Researcher: The target is a LytTR family DNA-binding domain-containing protein from Clostridium.

Target sequence: MEKILVLAKDESALKDLREFIENHENIKEFQLNTEGKEEQNFNLGVNKLPISKDGSVYFINYEDILYINVKGRELNIVTYNATHTCEESLTFIENRLKGNTFMKCHRSYIVNLTKVNKITHWVNGIYLLELEGIEEKVPVSRSYYKDLKLILEI

Starting nanobody, numbered sequentially: DVQLQESGGGSVQAGGSLTLSCTASGLDFYLYGTGWYRQAPGKERELIATIDDDDEADYKDSVQGRFIITRDNTGDNTKSTVTLQMNRLKPEDTAVYYCNTYNFSTVKQTWGQGTRVTVSS

Folding the sequences together gives this model.
Amino acid sequence: MEKILVLAKDESALKDLREFIENHENIKEFQLNTEGKEEQNFNLGVNKLPISKDGSVYFINYEDILYINVKGRELNIVTYNATHTCEESLTFIENRLKGNTFMKCHRSYIVNLTKVNKITHWVNGIYLLELEGIEEKVPVSRSYYKDLKLILEI
Amino acid sequence: DVQLQESGGGSVQAGGSLTLSCTASGLDFYLYGTGWYRQAPGKERELIATIDDDDEADYKDSVQGRFIITRDNTGDNTKSTVTLQMNRLKPEDTAVYYCNTYNFSTVKQTWGQGTRVTVSS
């Protein structure tokens, strides 16, 4: 069971977030609290990845995410329509995605396995994932390829 | 595009050591792997050592234990130097050695021009 707790600094931020959450059918249950109040139990299934940027929390549908990478110091969440950036680490995002269809396939990449159309050997034991709807390819390092084969039963 | 500078070739007697270097410039990120190939006269070019951008190395059996591949990315990530330390050289190691870089993002490979290594008995 996945749960989301969002703590905001003030009531204005909570209002905006509540309106966003209430307009989405995929969010089952949630609880919003102001800073300093004790959190109560809640039961949530959420199909969205929450990210923080500029004092706001944004929610990105898992189904829209193709892959996530790090270039330099920026984490990029690549969707069909846009690339979203945030300052969180790849490890932090990986932990958020546990129990989903995402897999780390390279030290700098996490891929949504449901979006993979084709796996091709490229060079020196490196494989490339071709994803639906984009030309960019996602690398799979040699060490992660063993795990990928087990997950996909190939 | 990536530019490659190879160095370190030459002549050495059997049992000796040589160090080859491959410096790639024009990189805009760490997403490169490097392989060393060699081609002896009359033979096909063969892969002998690789190092990925996570610094995992792999070696062909004929050089395992004698050759060591390492990488040093200088602090701003615009250059990457990969070194092949070749120890206990044998006459059969005589070949032209080629550096190959492969870019994971663009699916492109770049080859060096080759550096000759001669091992005399």

Modeller: All structures and outcomes here are computed, and none has experimental confirmation.

Researcher: The first step is F29->L + F104->Y, in the binder's CDR1 and CDR3. The starting design has no reliable pose to show what either touches. How does the variant rank?

Modeller: Level with the start in predicted binding. It still finds no reliable pose, and neither edit is kept.

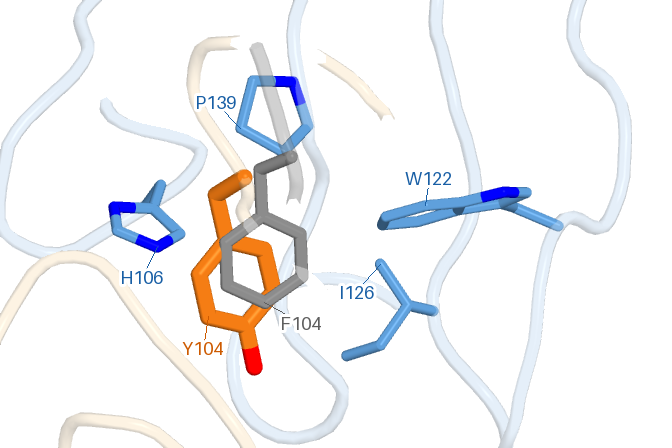
Binder edit F104->Y near target H106, W122, I126 and P139, with the old side chain gray, the new one orange and target residues blue. Here and below, any dashes link polar atoms that lie close in one sampled model; only those that persist from model to model count as bonds in the text.

Researcher: Next is L31->Q + N103->E, in the same loops, again without known contacts. Better binder, worse or equivalent?

Modeller: A better binder, as predicted, and it becomes the working design. Q31 hydrogen-bonds to target S108, which leucine's side chain cannot do, while E103 grazes target W122. The bond may help settle the pose, but the edits share the credit.

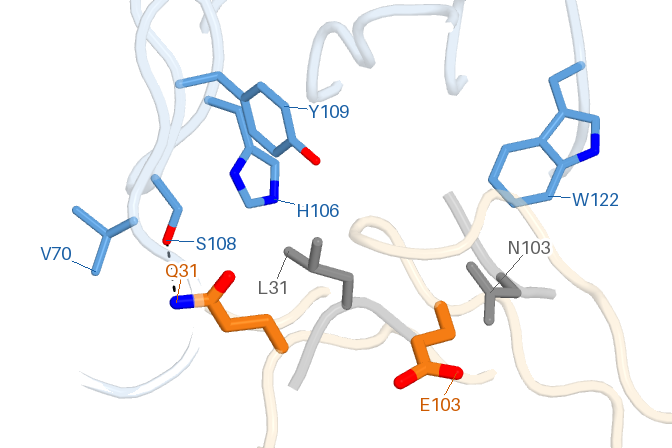
L31->Q + N103->E near target S108, Y109 and W122.

Researcher: In CDR2, D52 forms a salt bridge with target R142, and D53 hydrogen-bonds to target H106 and the R107 backbone. Does D52->Y + D53->Y favor binding?

Modeller: It strongly disfavors predicted binding, and the pose becomes uncertain. Replacing two small acids with bulky rings probably suits this basic patch poorly.

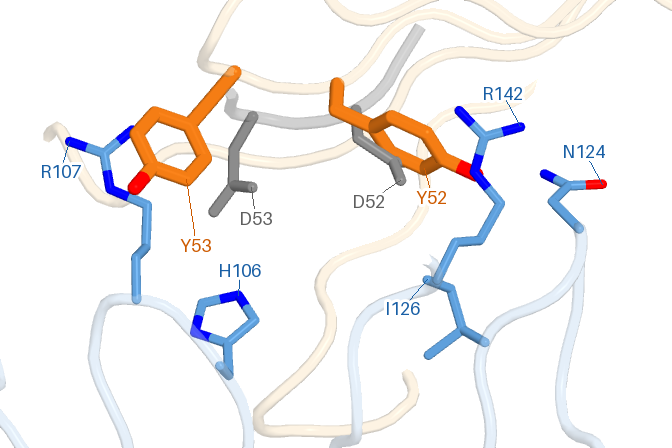
D52->Y + D53->Y laid onto the earlier pose, near target H106, R107 and R142.

Researcher: D52->I + V107->A changes that same bridging aspartate and a CDR3 valine resting against target W122 and L128. Is binding worse or better?

Modeller: Worse in the prediction, with no dependable pose. Losing the charge, the hydrophobic contact or both could be responsible.

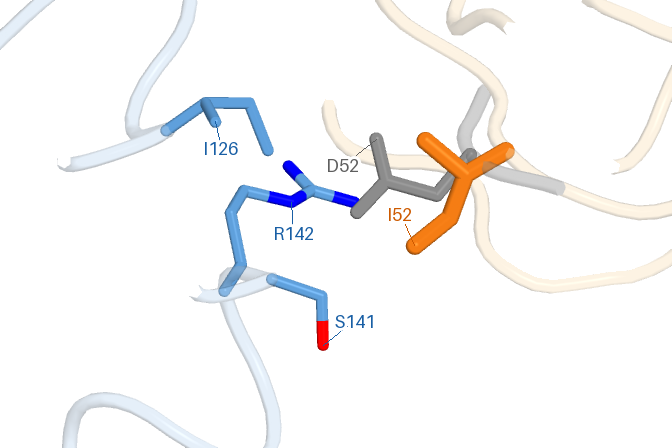
D52->I laid onto the earlier pose, near target I126, S141 and R142.

Researcher: Now D58->G + F104->Y. D58, in CDR2, also pairs with target R142, and F104 lies against target H106, I126 and P139. Up, down or flat?

Modeller: Predicted binding goes down. G58 makes no lasting contact, and Y104 keeps H106 and P139 but loses I126. The missing salt bridge is a plausible cause, though not an isolated one.

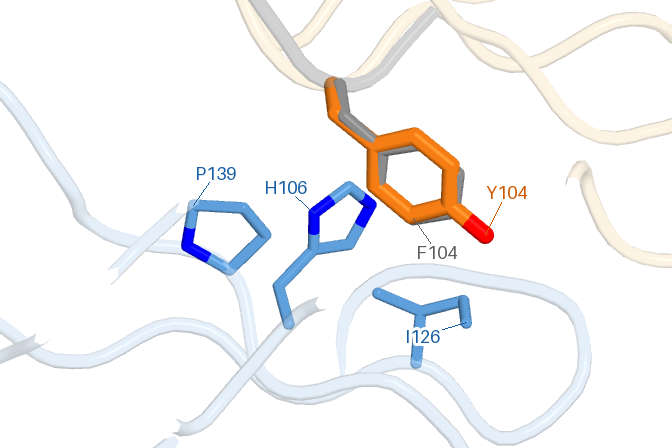
F104->Y near target H106, I126 and P139.

Researcher: K108, in CDR3, only brushes target W122. Where does K108->R rank?

Modeller: About level with the working design in the prediction, so it is not kept. Arginine preserves the charge and touches W122 just as lightly.

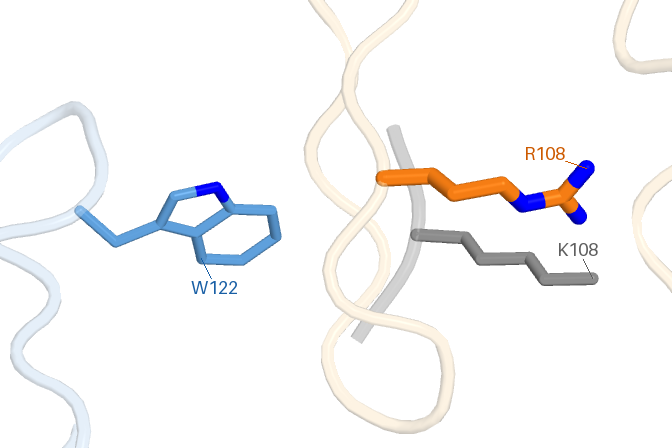
K108->R beside target W122.

Researcher: How about V107->A alone, trimming the valine that meets target W122 and L128?

Modeller: A worse predicted binder, with no trustworthy pose. In this arrangement, valine's branched side chain seems to supply hydrophobic contact that alanine is too short to make.

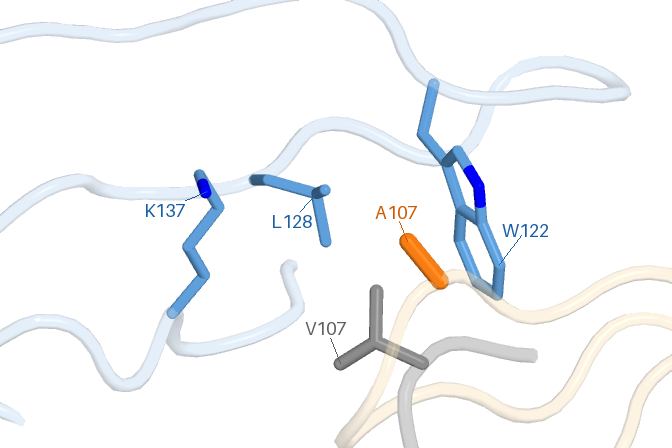
V107->A laid onto the earlier pose, near target W122, L128 and K137.

Researcher: S105, in CDR3, scarcely reaches target Y109. Does S105->Q favor or disfavor binding?

Modeller: It strongly favors predicted binding and gives the new working design. Q105 hydrogen-bonds to target Y67 and Y109, lies against Y109 and pairs backbone to backbone with target K137. Its longer amide side chain apparently reaches partners that serine cannot. The pose shifts too: binder T50 gains contact with target W122 and N124, while binder Q31 loses its bond to S108.

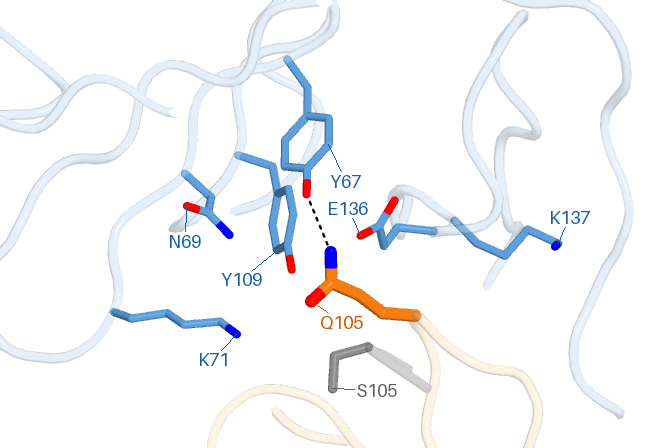
S105->Q near target Y67, Y109 and K137, with the old binder laid onto the new pose.

Researcher: In this pose, F104 sits against target W122, I126, L128 and P139, and V107 against target K137. Is binding worse or better with F104->Y + V107->A?

Modeller: Better, by the prediction, and both edits are carried forward. Y104 keeps those contacts except W122, and A107 hardly touches K137. Binder Q105 gains contact with target E136 and another bond to the K137 backbone. Valine had already left the W122 patch, which may explain why alanine is now tolerated, but neither edit can claim the gain alone.

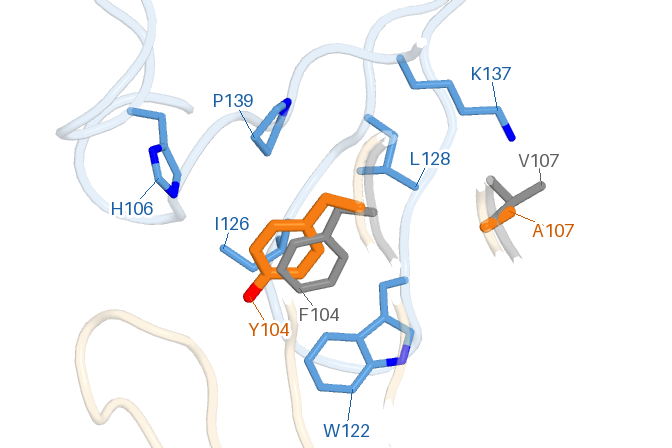
F104->Y + V107->A near target I126, L128, K137 and P139.

Researcher: A57, in CDR2, grazes target R142, and K108 now has no steady partner. Which way does A57->I + K108->R move binding?

Modeller: Down, in the model. I57 only grazes R142, and R108 only grazes target W122. The pose shifts, and binder D58 loses its salt bridge to R142. Isoleucine's bulk may disturb CDR2, since K108->R was neutral earlier, though in another pose.

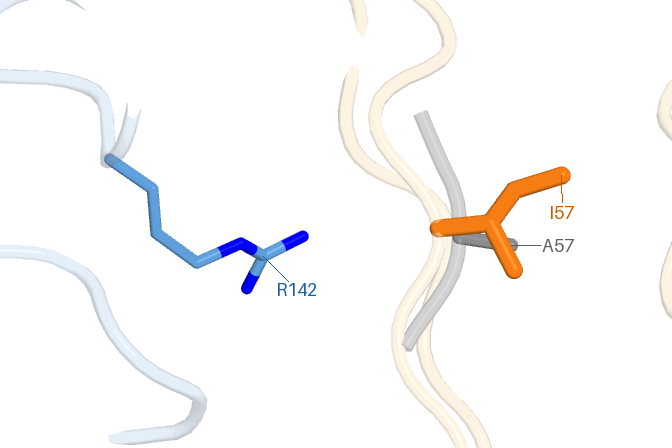
A57->I beside target R142, with the old binder laid onto the new pose.

Researcher: D52 now rests against target I126. How does D52->I alone rank?

Modeller: Far below the working design in predicted binding. I52 still meets I126 and adds target S141, but binder Y104 loses I126 and Q105 loses its bond to Y109. Despite the hydrophobic neighbor, a small acid seems to fit better here, perhaps because target R142 is close.

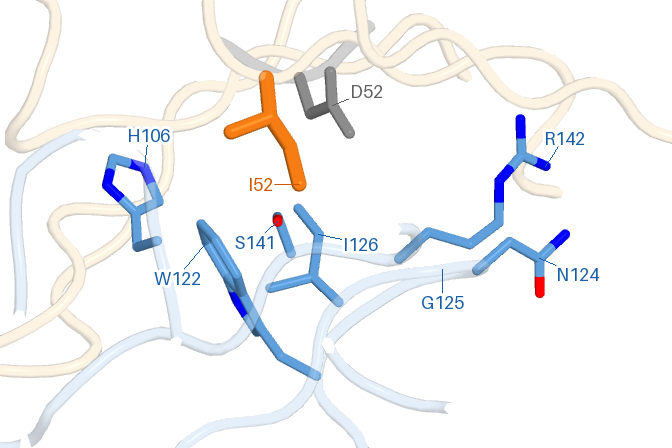
D52->I near target I126, S141 and R142.

Researcher: Take E56->D + Y102->A. E56, in CDR2, lies along target R142, and Y102, in CDR3, against target W122 and L128. Better, worse or equivalent?

Modeller: A worse binder, computationally. The pose shifts, D56 makes a backbone hydrogen bond with R142, and A102 keeps W122 but loses L128. I suspect the missing ring, though this pair cannot settle that.

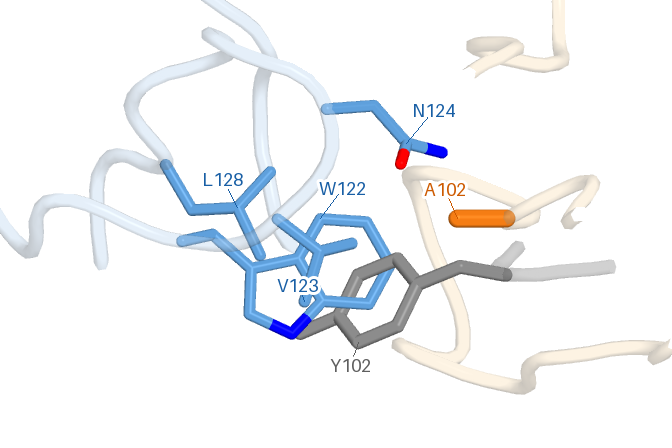
Y102->A near target W122, V123, N124 and L128.

Researcher: Does E56->D alone, shortening the acid beside target R142, favor binding or disfavor it?

Modeller: It does neither in the prediction, so E56 stays. D56 still lies against R142, suggesting that either acid serves and pointing to Y102->A in the previous step.

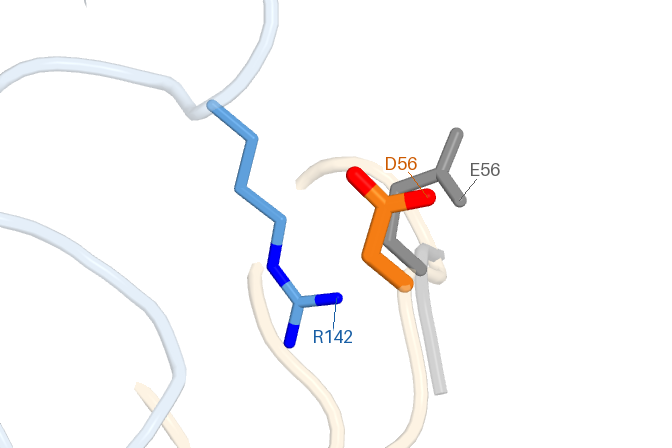
E56->D beside target R142.

Researcher: D28, in CDR1, lightly touches target K71 and G72, while Y104 covers target I126, L128 and P139. Worse or better with D28->F + Y104->N?

Modeller: Predicted binding is far worse, and no clear pose remains. Small, polar asparagine probably cannot cover that hydrophobic surface, though removing the acid near K71 may also matter.

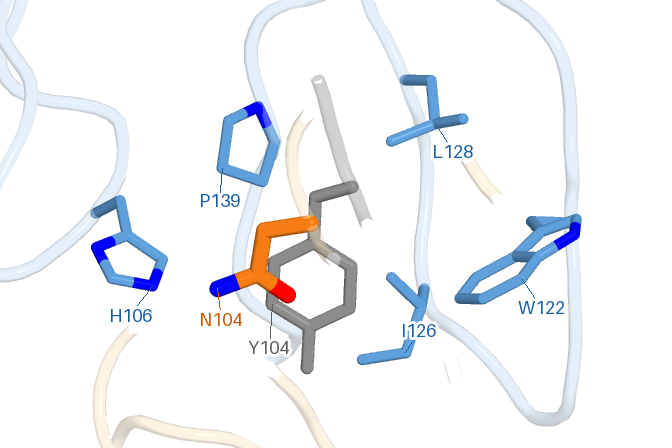
Y104->N near target I126, L128 and P139.

Researcher: D28->V + D53->E changes that peripheral aspartate and the one hydrogen-bonded to target H106. Up, down or flat?

Modeller: Sharply down in the model, again without a reliable pose. Glutamate keeps the charge but may be too long for the H106 bond. Both variants lacking D28 fare badly, however, so its loss could contribute.

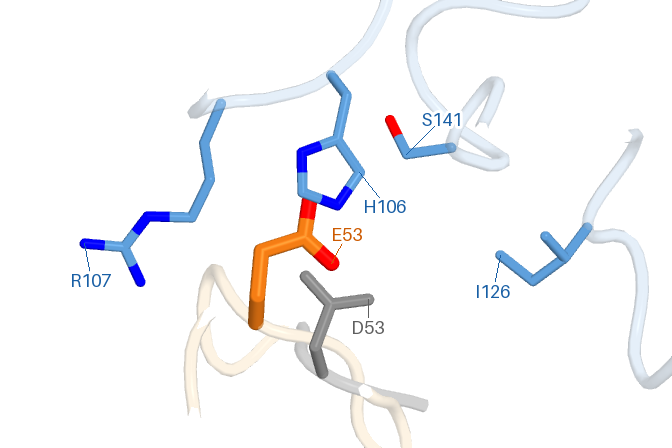
D53->E near target H106, R107, I126 and S141.

Researcher: Where does Y102->A rank by itself, removing the ring that meets target W122 and L128?

Modeller: Below the working design in predicted binding. A102 retains only W122, the pose shifts, and binder D58 loses its salt bridge to target R142. The ring appears to span both hydrophobic residues and steady the wider interface.

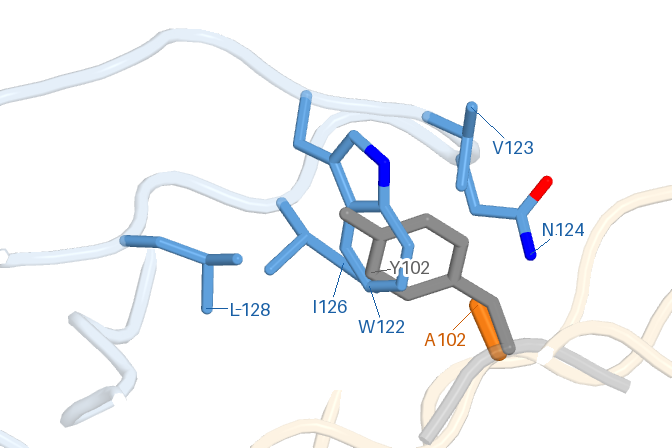
Y102->A near target W122, I126 and L128.

Researcher: D52->I + A57->I changes the residues resting on target I126 and grazing target R142. What kind of binder results?

Modeller: A far worse one, the model predicts. Both isoleucines keep those contacts, but the pose shifts, parting binder Y102 from target L128 and binder T50 from target W122. D52->I was very costly alone and could account for this.

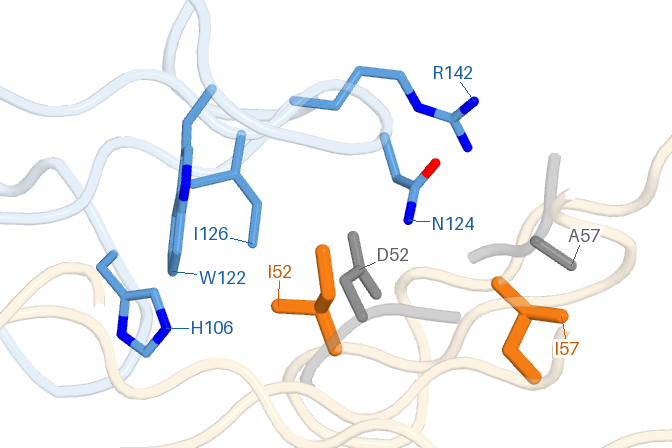
D52->I + A57->I near target W122, I126 and R142.

Researcher: Which design is best overall?

Modeller: The one carrying L31->Q + N103->E + F104->Y + S105->Q + V107->A. Its predicted binding is far better than the start's, with moderate confidence in the interface.

Its sequence: DVQLQESGGGSVQAGGSLTLSCTASGLDFYQYGTGWYRQAPGKERELIATIDDDDEADYKDSVQGRFIITRDNTGDNTKSTVTLQMNRLKPEDTAVYYCNTYEYQTAKQTWGQGTRVTVSS

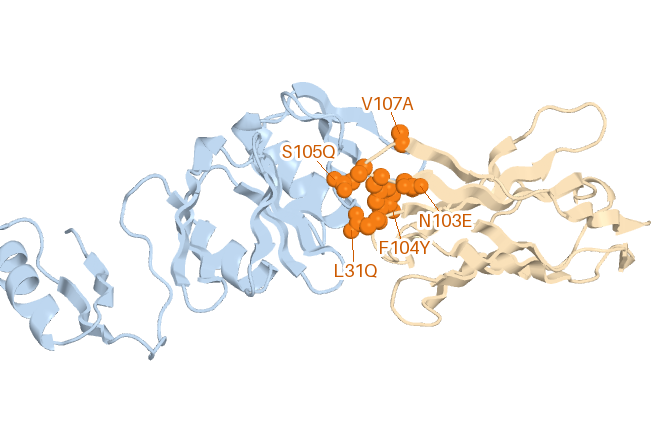
The final complex, with the target pale blue, the binder pale orange and side chains that differ from the start as orange spheres.

Researcher: What does this target want from a binder?

Modeller: The predictions favor aromatic rings at binder positions 102 and 104, covering target W122, I126, L128 and P139, with binder T50 also against W122. They favor glutamine at 105, bonding to target Y67, Y109 and the K137 backbone, which is the clearest gain from a single edit. Binder Q31 also bonds to Y109 in the final model.

They also favor an acidic CDR2: D52 against target I126, D53 bonded to H106, D54 paired with R107, D58 paired with R142, and either acid at 56. The evidence is firmest for D52, as D53 and D58 change only alongside other edits and D54 is untested.

They argue against isoleucine at 52, alanine at 102 and, less surely, giving up the ring at 104 or the acid at 28. What suits position 107 seems to depend on the pose, so an edit there is best judged against the residues it currently faces.